The target was peptidyl-tRNA hydrolase from Asticcacaulis, an enzyme that frees tRNA from unfinished peptides. The site was a mostly helical surface with aromatic, small nonpolar and positively charged residues.

Target sequence: MYAVFSPAAVKGMKGNRGKLAAQAGHAYLHAWWDAHARHPELAAAYRKGPRAFKIALMPKDEDGADEAWFDRLLEAYRDRTGVTKVIDAGFTVFEGPTLTCIGIGPISPDDREEVLAGLRPLI

The starting design was a 66-residue minibinder: ESLEEFLAKLFDKFESADDDEGGMDKVFSKIEEWADENDDDDDDDFALFVFIFFFLDLAMARADES

This is the structural model for those sequences.
């Protein structure tokens, strides 16, 4: 499963890894649950498989990631697995509801995703 | 509040949570609230990551049993 973070949200959470972990937790939970509802075979295989990876990614600077970019990424996976948008009502460092990340649930091994492979690890 | 005290309370909340997505999500929301209040505690970050993955595994197991 994947959590793809907004660079602006990561910047706003810098120095608080607990908040990053919680946002990733929301992303993984909701994406898996959406997969459980719409793609139960993928959800079951992920949970029972020996490689239940939980991966956190962020777009590169050259991706020019804005809200529309995240929407396109979510829609690219919407029909292939569970997906979710994580919106925080307000961090201590934000002044309102903010997209923090998107969650992408378990993917079929046959659905190799070069877009996700082109993203950098969350650091 | 120490991380150990928080985790003990969080386990109690997890045991009483509804088996639906909203009930499980409340557990993660409590982690976020704690992290907000304890912004300067860098030594506990690894434990929080381990605990989040543990809760994810439990939530998925509950969903499969229903």
């Amino acid at each position: 499963m994947y959590a793809v973070f907004s660079p602006a949200a990561v910047k706003g959470m810098k120095g608080n890894r607990g908040k990053l972990a919680a946002q990733a937790g929301h992303a993984y939970l909701h994406a898996w649950w959406d997969a459980h509802a719409r793609h139960p075979e993928l959800a079951a295989a992920y949970r029972k498989g020996p490689r239940a990876f939980k991966i956190a990614l962020m777009p590169k600077d050259e991706d020019g990631a804005d809200e529309a970019w995240f929407d396109r990424l979510l829609e690219a996976y919407r029909d292939r697995t569970g997906v979710t948008k994580v919106i925080d009502a307000g961090f201590t460092v934000f002044e309102g509801p903010t997209l923090t990340c998107i969650g992408i649930g378990p993917i079929s091994p046959d659905d190799r995703e070069e877009v996700l492979a082109g993203l950098r690890p969350l650091i | 509040e120490s991380l150990e005290e928080f985790l003990a309370k969080l386990f109690d909340k997890f045991e009483s949570a509804d088996d639906d997505e909203g009930g499980m999500d409340k557990v993660f929301s409590k982690i976020e609230e704690w992290a907000d209040e304890n912004d300067d505690d860098d030594d506990d970050d690894f434990a929080l990551f381990v605990f989040i993955f543990f809760f994810l595994d439990l939530a998925m197991a509950r969903a499969d049993e229903s």

All structures and outcomes here were computed with a structural model, so they are plausible predictions that no experiment has checked. Each design was built on and compared with the best one so far, called the reference. Substitutions always refer to the binder.

The first design carried F28Y in helix 2, and predicted binding was reduced. Neither it nor the starting design could be placed reliably on the target, so no contact explained the cost of the added hydroxyl. The start remained the reference.

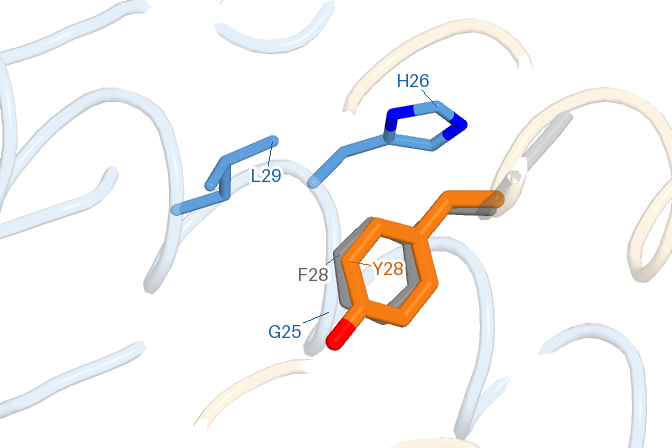
F28Y near target G25, H26 and L29, with the old side chain in gray, the new one in orange and target residues in blue. These views use one predicted model apiece and draw its polar contacts as dashes; some don't hold up in repeat predictions, and the text doesn't count them.

E32D in helix 2 and L56K in helix 3 were together computed to be unfavorable. One shortened an acidic side chain and the other put a charge in place of a hydrophobic one, but with the binding mode still uncertain, the cause was unclear. Neither was kept.

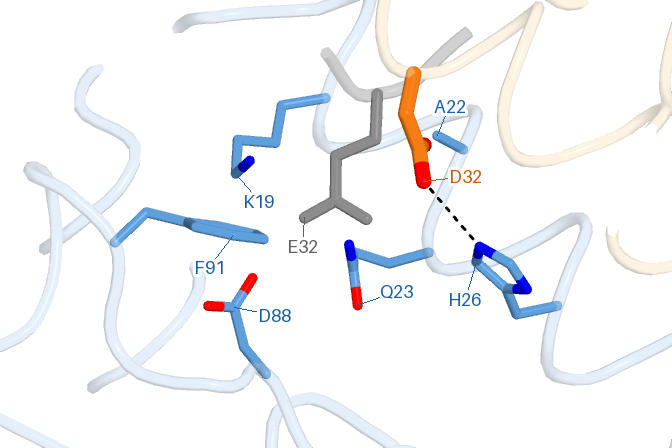
E32D with target K19, A22, Q23, H26, D88 and F91.

F46E in helix 3 was predicted to stabilize the complex, and this design became the reference. The binder now had a defined position on the target, although its E46 made no consistent contact there. The benefit may have been indirect: replacing a hydrophobic ring with a charge can favor the orientation that leaves that side of a helix in water.

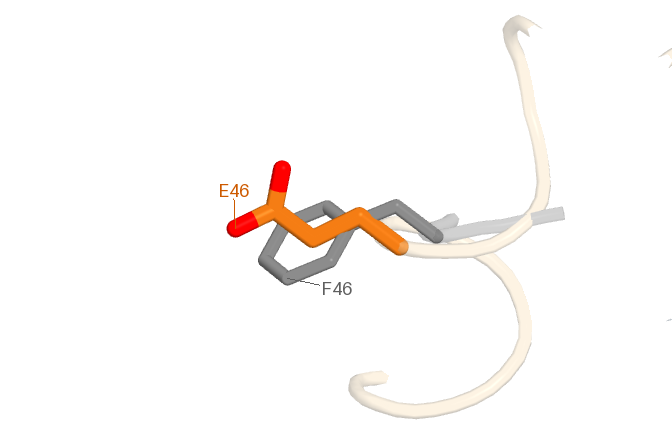
F46E, with no target residue close enough to be drawn.

The next design combined E21R, F28L and D36E in helix 2 with D64E in helix 3, and predicted binding was improved. Binder R21 stayed against target W33 but gave up the glutamate's hydrogen bond to target H30. The smaller binder L28 still covered target G25 and H26, without reaching L29. Both lengthened acids kept their salt bridges, binder E36 to target K19 and binder E64 to target R47, and the latter now also met target W32.

Elsewhere, helix 3 gained contacts with target R17, G25 and R47, while the binder lost others with target N16, G18 and L29. This suggested a shift in overall fit that could not be credited to one substitution. All four were carried forward.

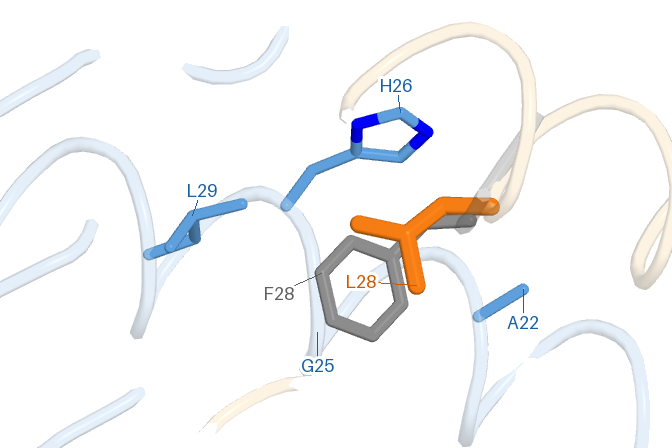
F28L beside target A22, G25, H26 and L29.

F49Y and L56Y, both in helix 3, were predicted to be severely damaging and were dropped. In the reference, binder F49 rested on target R17 and A21, and binder L56 sat among target G25, Y28, L29 and K54. With the tyrosines, no dependable binding mode remained. Alanine and glycine let a partner helix approach closely, so there may have been little room for larger, more polar side chains.

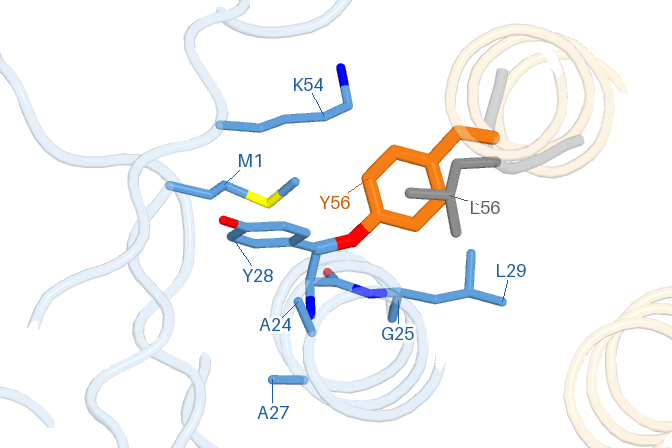
L56Y among target residues including G25, Y28, L29 and K54.

With K13M in helix 1 and F53L in helix 3, predicted binding was essentially unchanged. Binder position 13 had no lasting target contact in either form, and leucine at 53 lay against target K54 as phenylalanine had, suggesting that the ring was dispensable. Binder D57 gained a salt bridge to target K54, while binder D25 lost its packing with target H26 and H30. The reference stayed as it was.

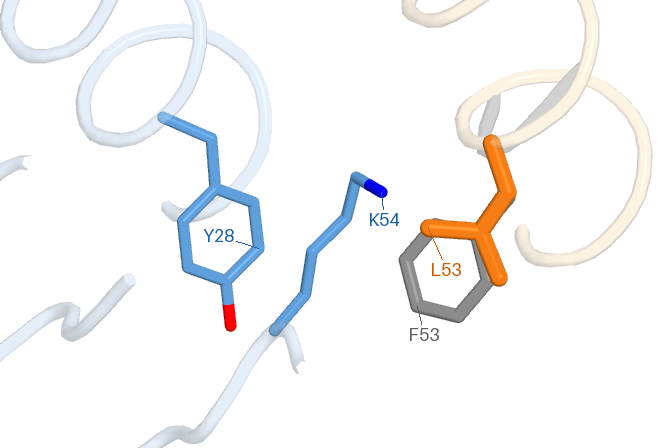
F53L next to target Y28 and K54.

E36D in helix 2, with D45L, L56F and D57S in helix 3, was expected to hurt badly. The binder's E36, D45 and D57 had formed salt bridges with target K19, R17 and R47, respectively. This design shortened the first acid, removed the other two and put a ring where leucine had fitted over target G25. It had no clear position on the target and was discarded. Lost charge pairing and crowding were both plausible causes.

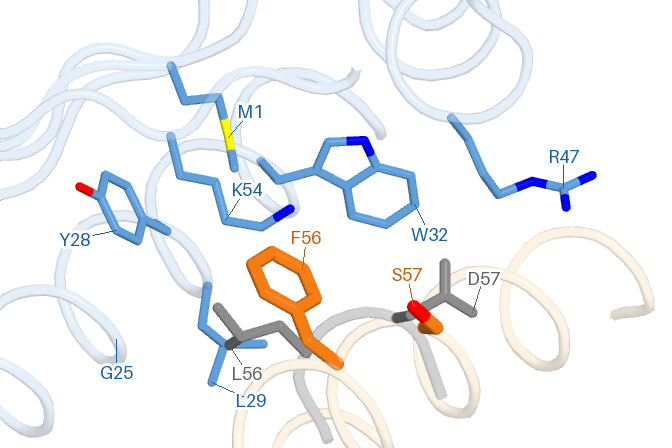
L56F and D57S with target residues including G25, Y28, L29, R47 and K54.

E32D alone was predicted to be tolerated, without a gain that would change the reference. Binder E32 had lain against target K19, A22 and Q23 and hydrogen-bonded to that glutamine, but it was also near the like charge of target D88. Aspartate exchanged these interactions for a salt bridge to target K19, while binder D45 lost its bridge to target R17. The gains and losses may have cancelled.

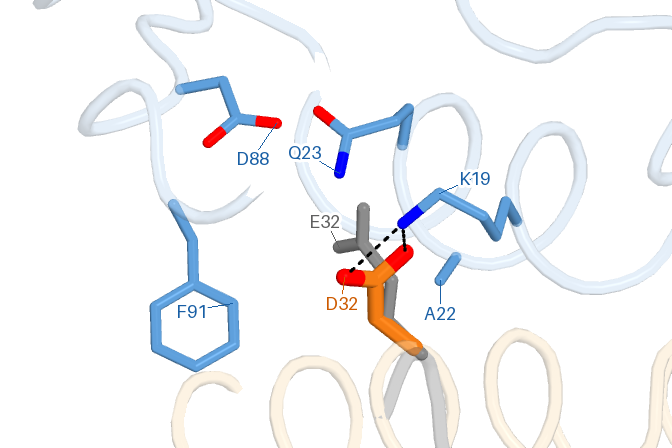
E32D near target K19, A22, Q23, D88 and F91.

A63T, near the end of helix 3, was computed to be favorable and entered the reference. Alanine had touched target W32 and made a backbone hydrogen bond to target H36. Threonine lay against both target W32 and W33 and hydrogen-bonded to W33 instead. Its methyl and hydroxyl groups probably suited tryptophan, which offers a broad nonpolar face and a ring NH.

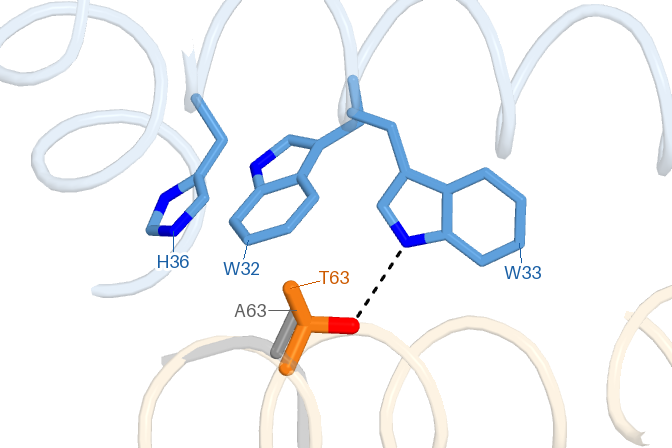
A63T beside target W32, W33 and H36.

Pairing R21I in helix 2 with M60Y in helix 3 was predicted to destabilize the complex. Binder I21 added target L29 and H30 to the existing contact with target W33. Binder Y60 kept target W32 and R47, traded Y46 for M1 and L29, and hydrogen-bonded to the backbone of target Y28. However, binder D57 lost its salt bridge to target R47, binder T63 its hydrogen bond to target W33, and binder L56 its contact with target G25. Accommodating the new side chains may have displaced more useful interactions, and neither was kept.

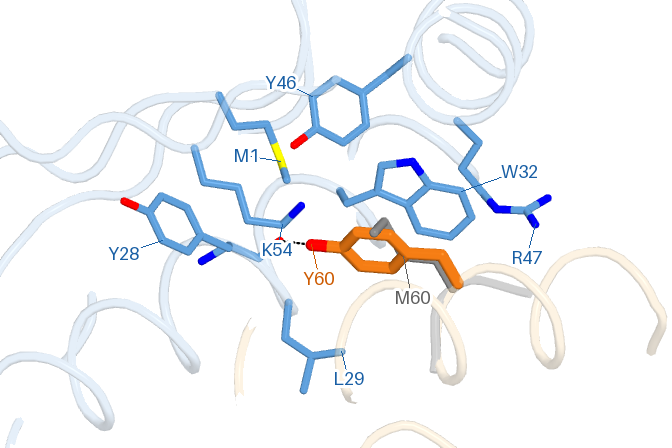
M60Y among target residues including Y28, L29, W32, Y46 and R47.

D25L and E32F in helix 2, with D57Y and E64D in helix 3, sharply reduced predicted binding. Binder D25 had hydrogen-bonded to target H26 and H30, binder E32 had done so to target Q23, and binder D57 and E64 had both paired with target R47. With three acids made bulky and uncharged and the fourth shortened, the model found no reliable arrangement. The loss of polar partners was a likely reason, and the design was set aside.

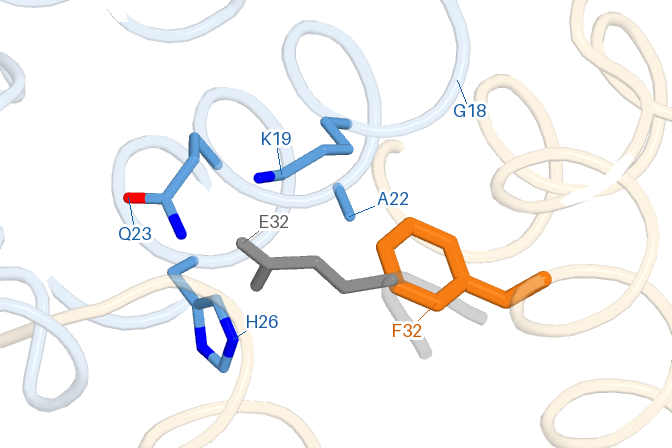
E32F, with the variant laid onto the earlier design's pose, near target G18, K19, A22, Q23 and H26.

M60R by itself was computed to be highly unfavorable, so methionine stayed. Binder M60 had nestled among target W32, Y46 and R47, whereas the arginine design had no settled binding mode. A flexible nonpolar chain suits such aromatic surroundings. Arginine would probably have had to bury a positive charge there, beside another on target R47.

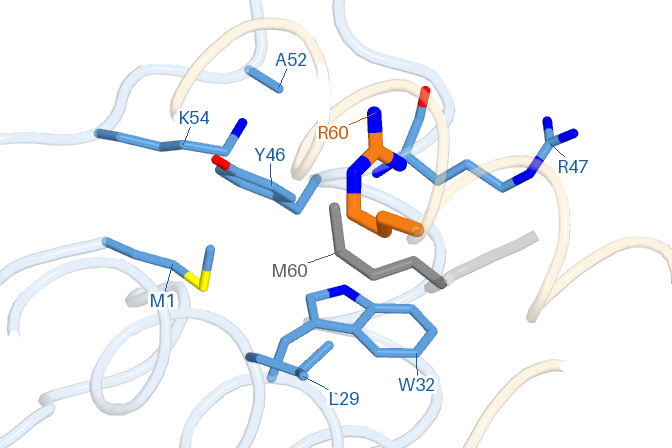
M60R with target residues including L29, W32, Y46, R47 and K54.

E32G in helix 2 and D40P in the following loop were expected to help, and both were adopted. Glycine gave up the hydrogen bond to target Q23 and only grazed target K19 and A22, but it also removed the acid near target D88. Proline brushed target N16, where aspartate had made no regular contact. Elsewhere, binder S29 gained a hydrogen bond to target H26, binder D42 a salt bridge to target R17, and binder A59 a contact with target L29. Less repulsion, less bulk or a stiffer loop could each have contributed.

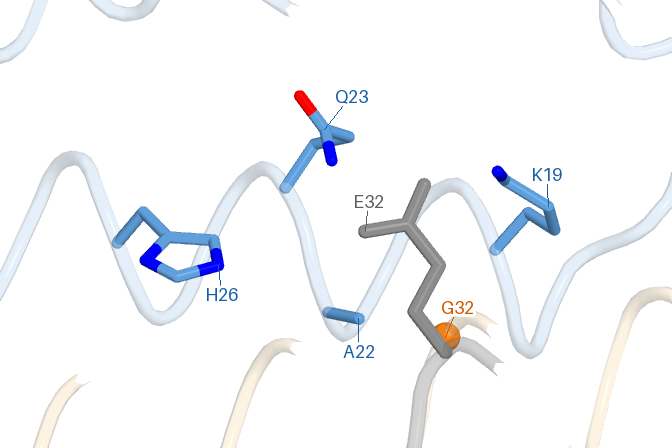
E32G facing target K19, A22, Q23 and H26.

A design with S29D in helix 2 and F53L, L56V and A61E in helix 3 was predicted to be advantageous and became the reference. Binder D29 kept the hydrogen bond to target H26, binder L53 stayed on target K54, and binder E61, like the alanine before it, only skimmed target R47. The shorter binder V56 retained target G25 and K54 but released Y28 and L29, while binder D57 switched its salt bridge from target R47 to K54. Valine may have let the helix sit more comfortably, though the contacts did not single out a cause.

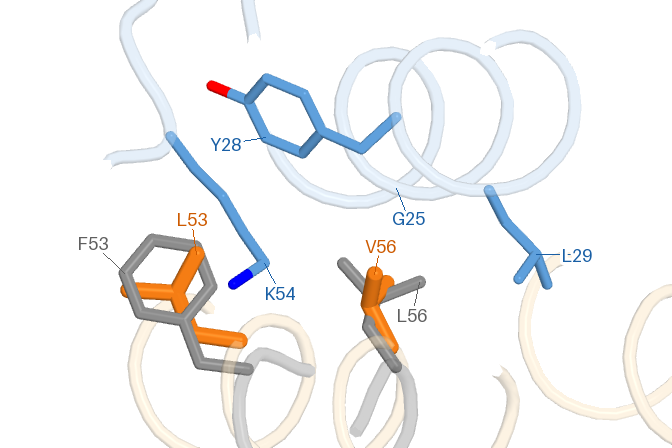
L56V and F53L with target G25, Y28, L29 and K54.

A47R in helix 3 left predicted binding about the same and was not retained. Neither side chain engaged the target consistently, which probably explained why a large charged residue was accepted. Binder A35 and E36 lost packing against target K19 without an evident penalty.

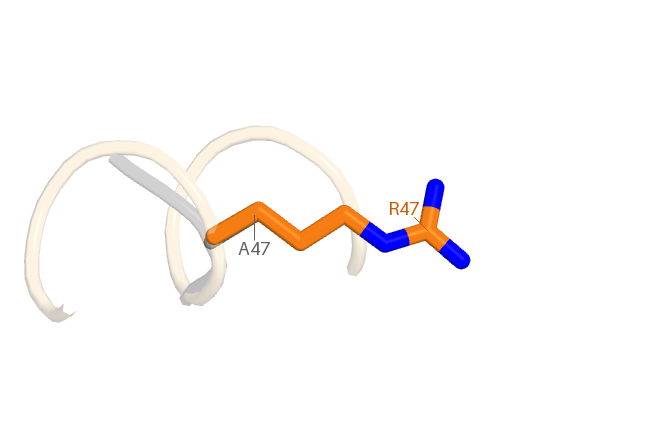
A47R, with no target residue near enough to be shown.

A35Q in helix 2, together with V56Q, M60S and T63Y in helix 3, was predicted to destabilize the complex greatly. Binder A35 had fitted against target G18 and K19, with a backbone hydrogen bond to target N16. The other three had covered the surface running from target G25 to W32 and W33. The new design could not be positioned with any certainty and was dropped. The glutamines and tyrosine may have crowded close contacts, while serine was probably too short and polar to replace methionine.

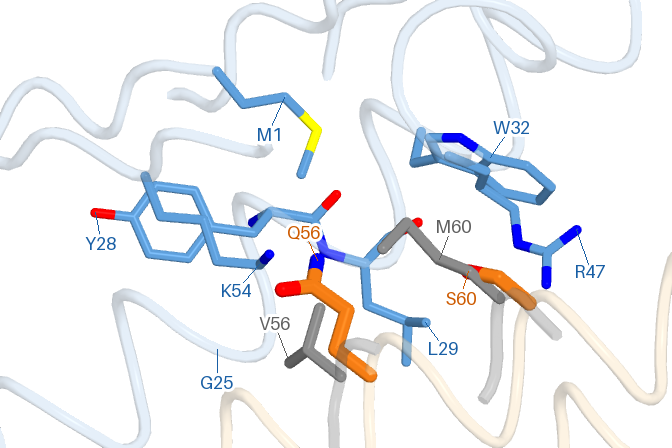
V56Q and M60S near target residues including G25, L29, W32, R47 and K54.

D29G in helix 2 was predicted to be tolerated, and the reference did not change. Glycine lost the hydrogen bond to target H26 and made only marginal contact with it, while binder D25 gained packing with target W33 and binder E61 with target R47. Either that hydrogen bond mattered little or the new contacts made up for it.

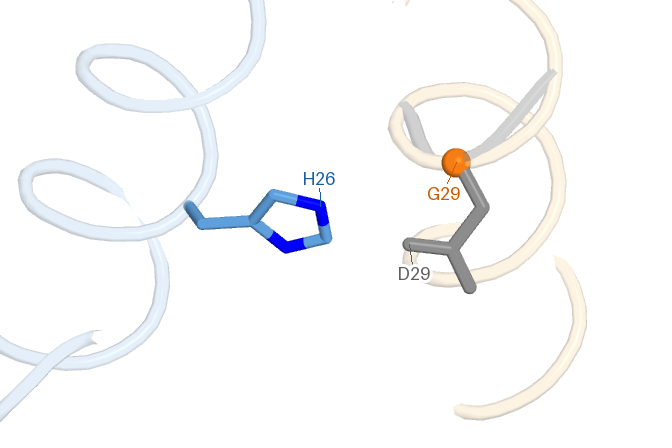
D29G beside target H26.

The best design overall was the one that introduced S29D, F53L, L56V and A61E, having inherited E21R, F28L, E32G, D36E, D40P, F46E, A63T and D64E. Its predicted binding was greatly improved over the start, and its interface was modelled with confidence.

Its sequence was: ESLEEFLAKLFDKFESADDDRGGMDKVLDKIGEWAEENDPDDDDDEALFVFILFFVDLAMERTEES

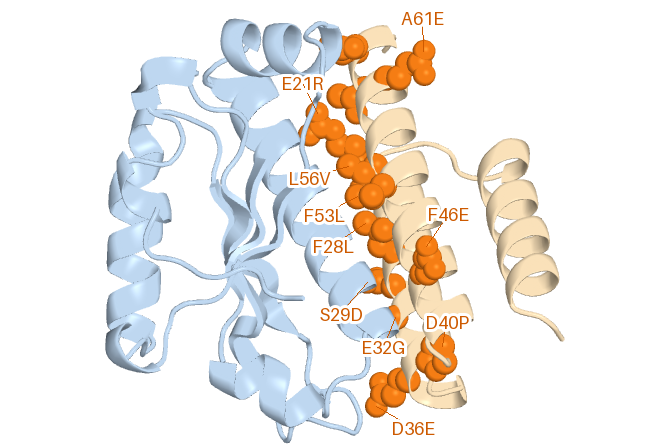
The whole final complex, with the target in pale blue, the binder in pale orange and side chains that differ from the start as orange spheres.

The predictions favored a binder that laid two helices along the target helix running from R17 to H36. At the center, binder L28, F49, I52 and V56 supplied nonpolar cover for the target's small A21, A22 and G25. Leucine or valine suited binder position 56, and every design with lysine, glutamine or an aromatic residue there fared worse, though always alongside other substitutions. Against target W32, W33 and Y46, the model preferred methionine at binder position 60 and threonine at 63, each supported by a single-substitution comparison.

Around this center, the predictions favored acids at binder positions 36, 45, 57 and 64, facing target K19, R17, K54 and R47, and a hydrogen-bonding residue at 25 near target H26 and H30. Small side chains at binder positions 32 and 35 also appeared suitable, although these preferences all came from combined substitutions. Glutamate was better than phenylalanine at binder position 46 despite lacking a steady contact, while positions 13, 29, 47 and 53 accepted the changes tried. The predictions argued most strongly against a positive charge at binder position 60, added bulk over the target's small residues, and removing several interface acids at once.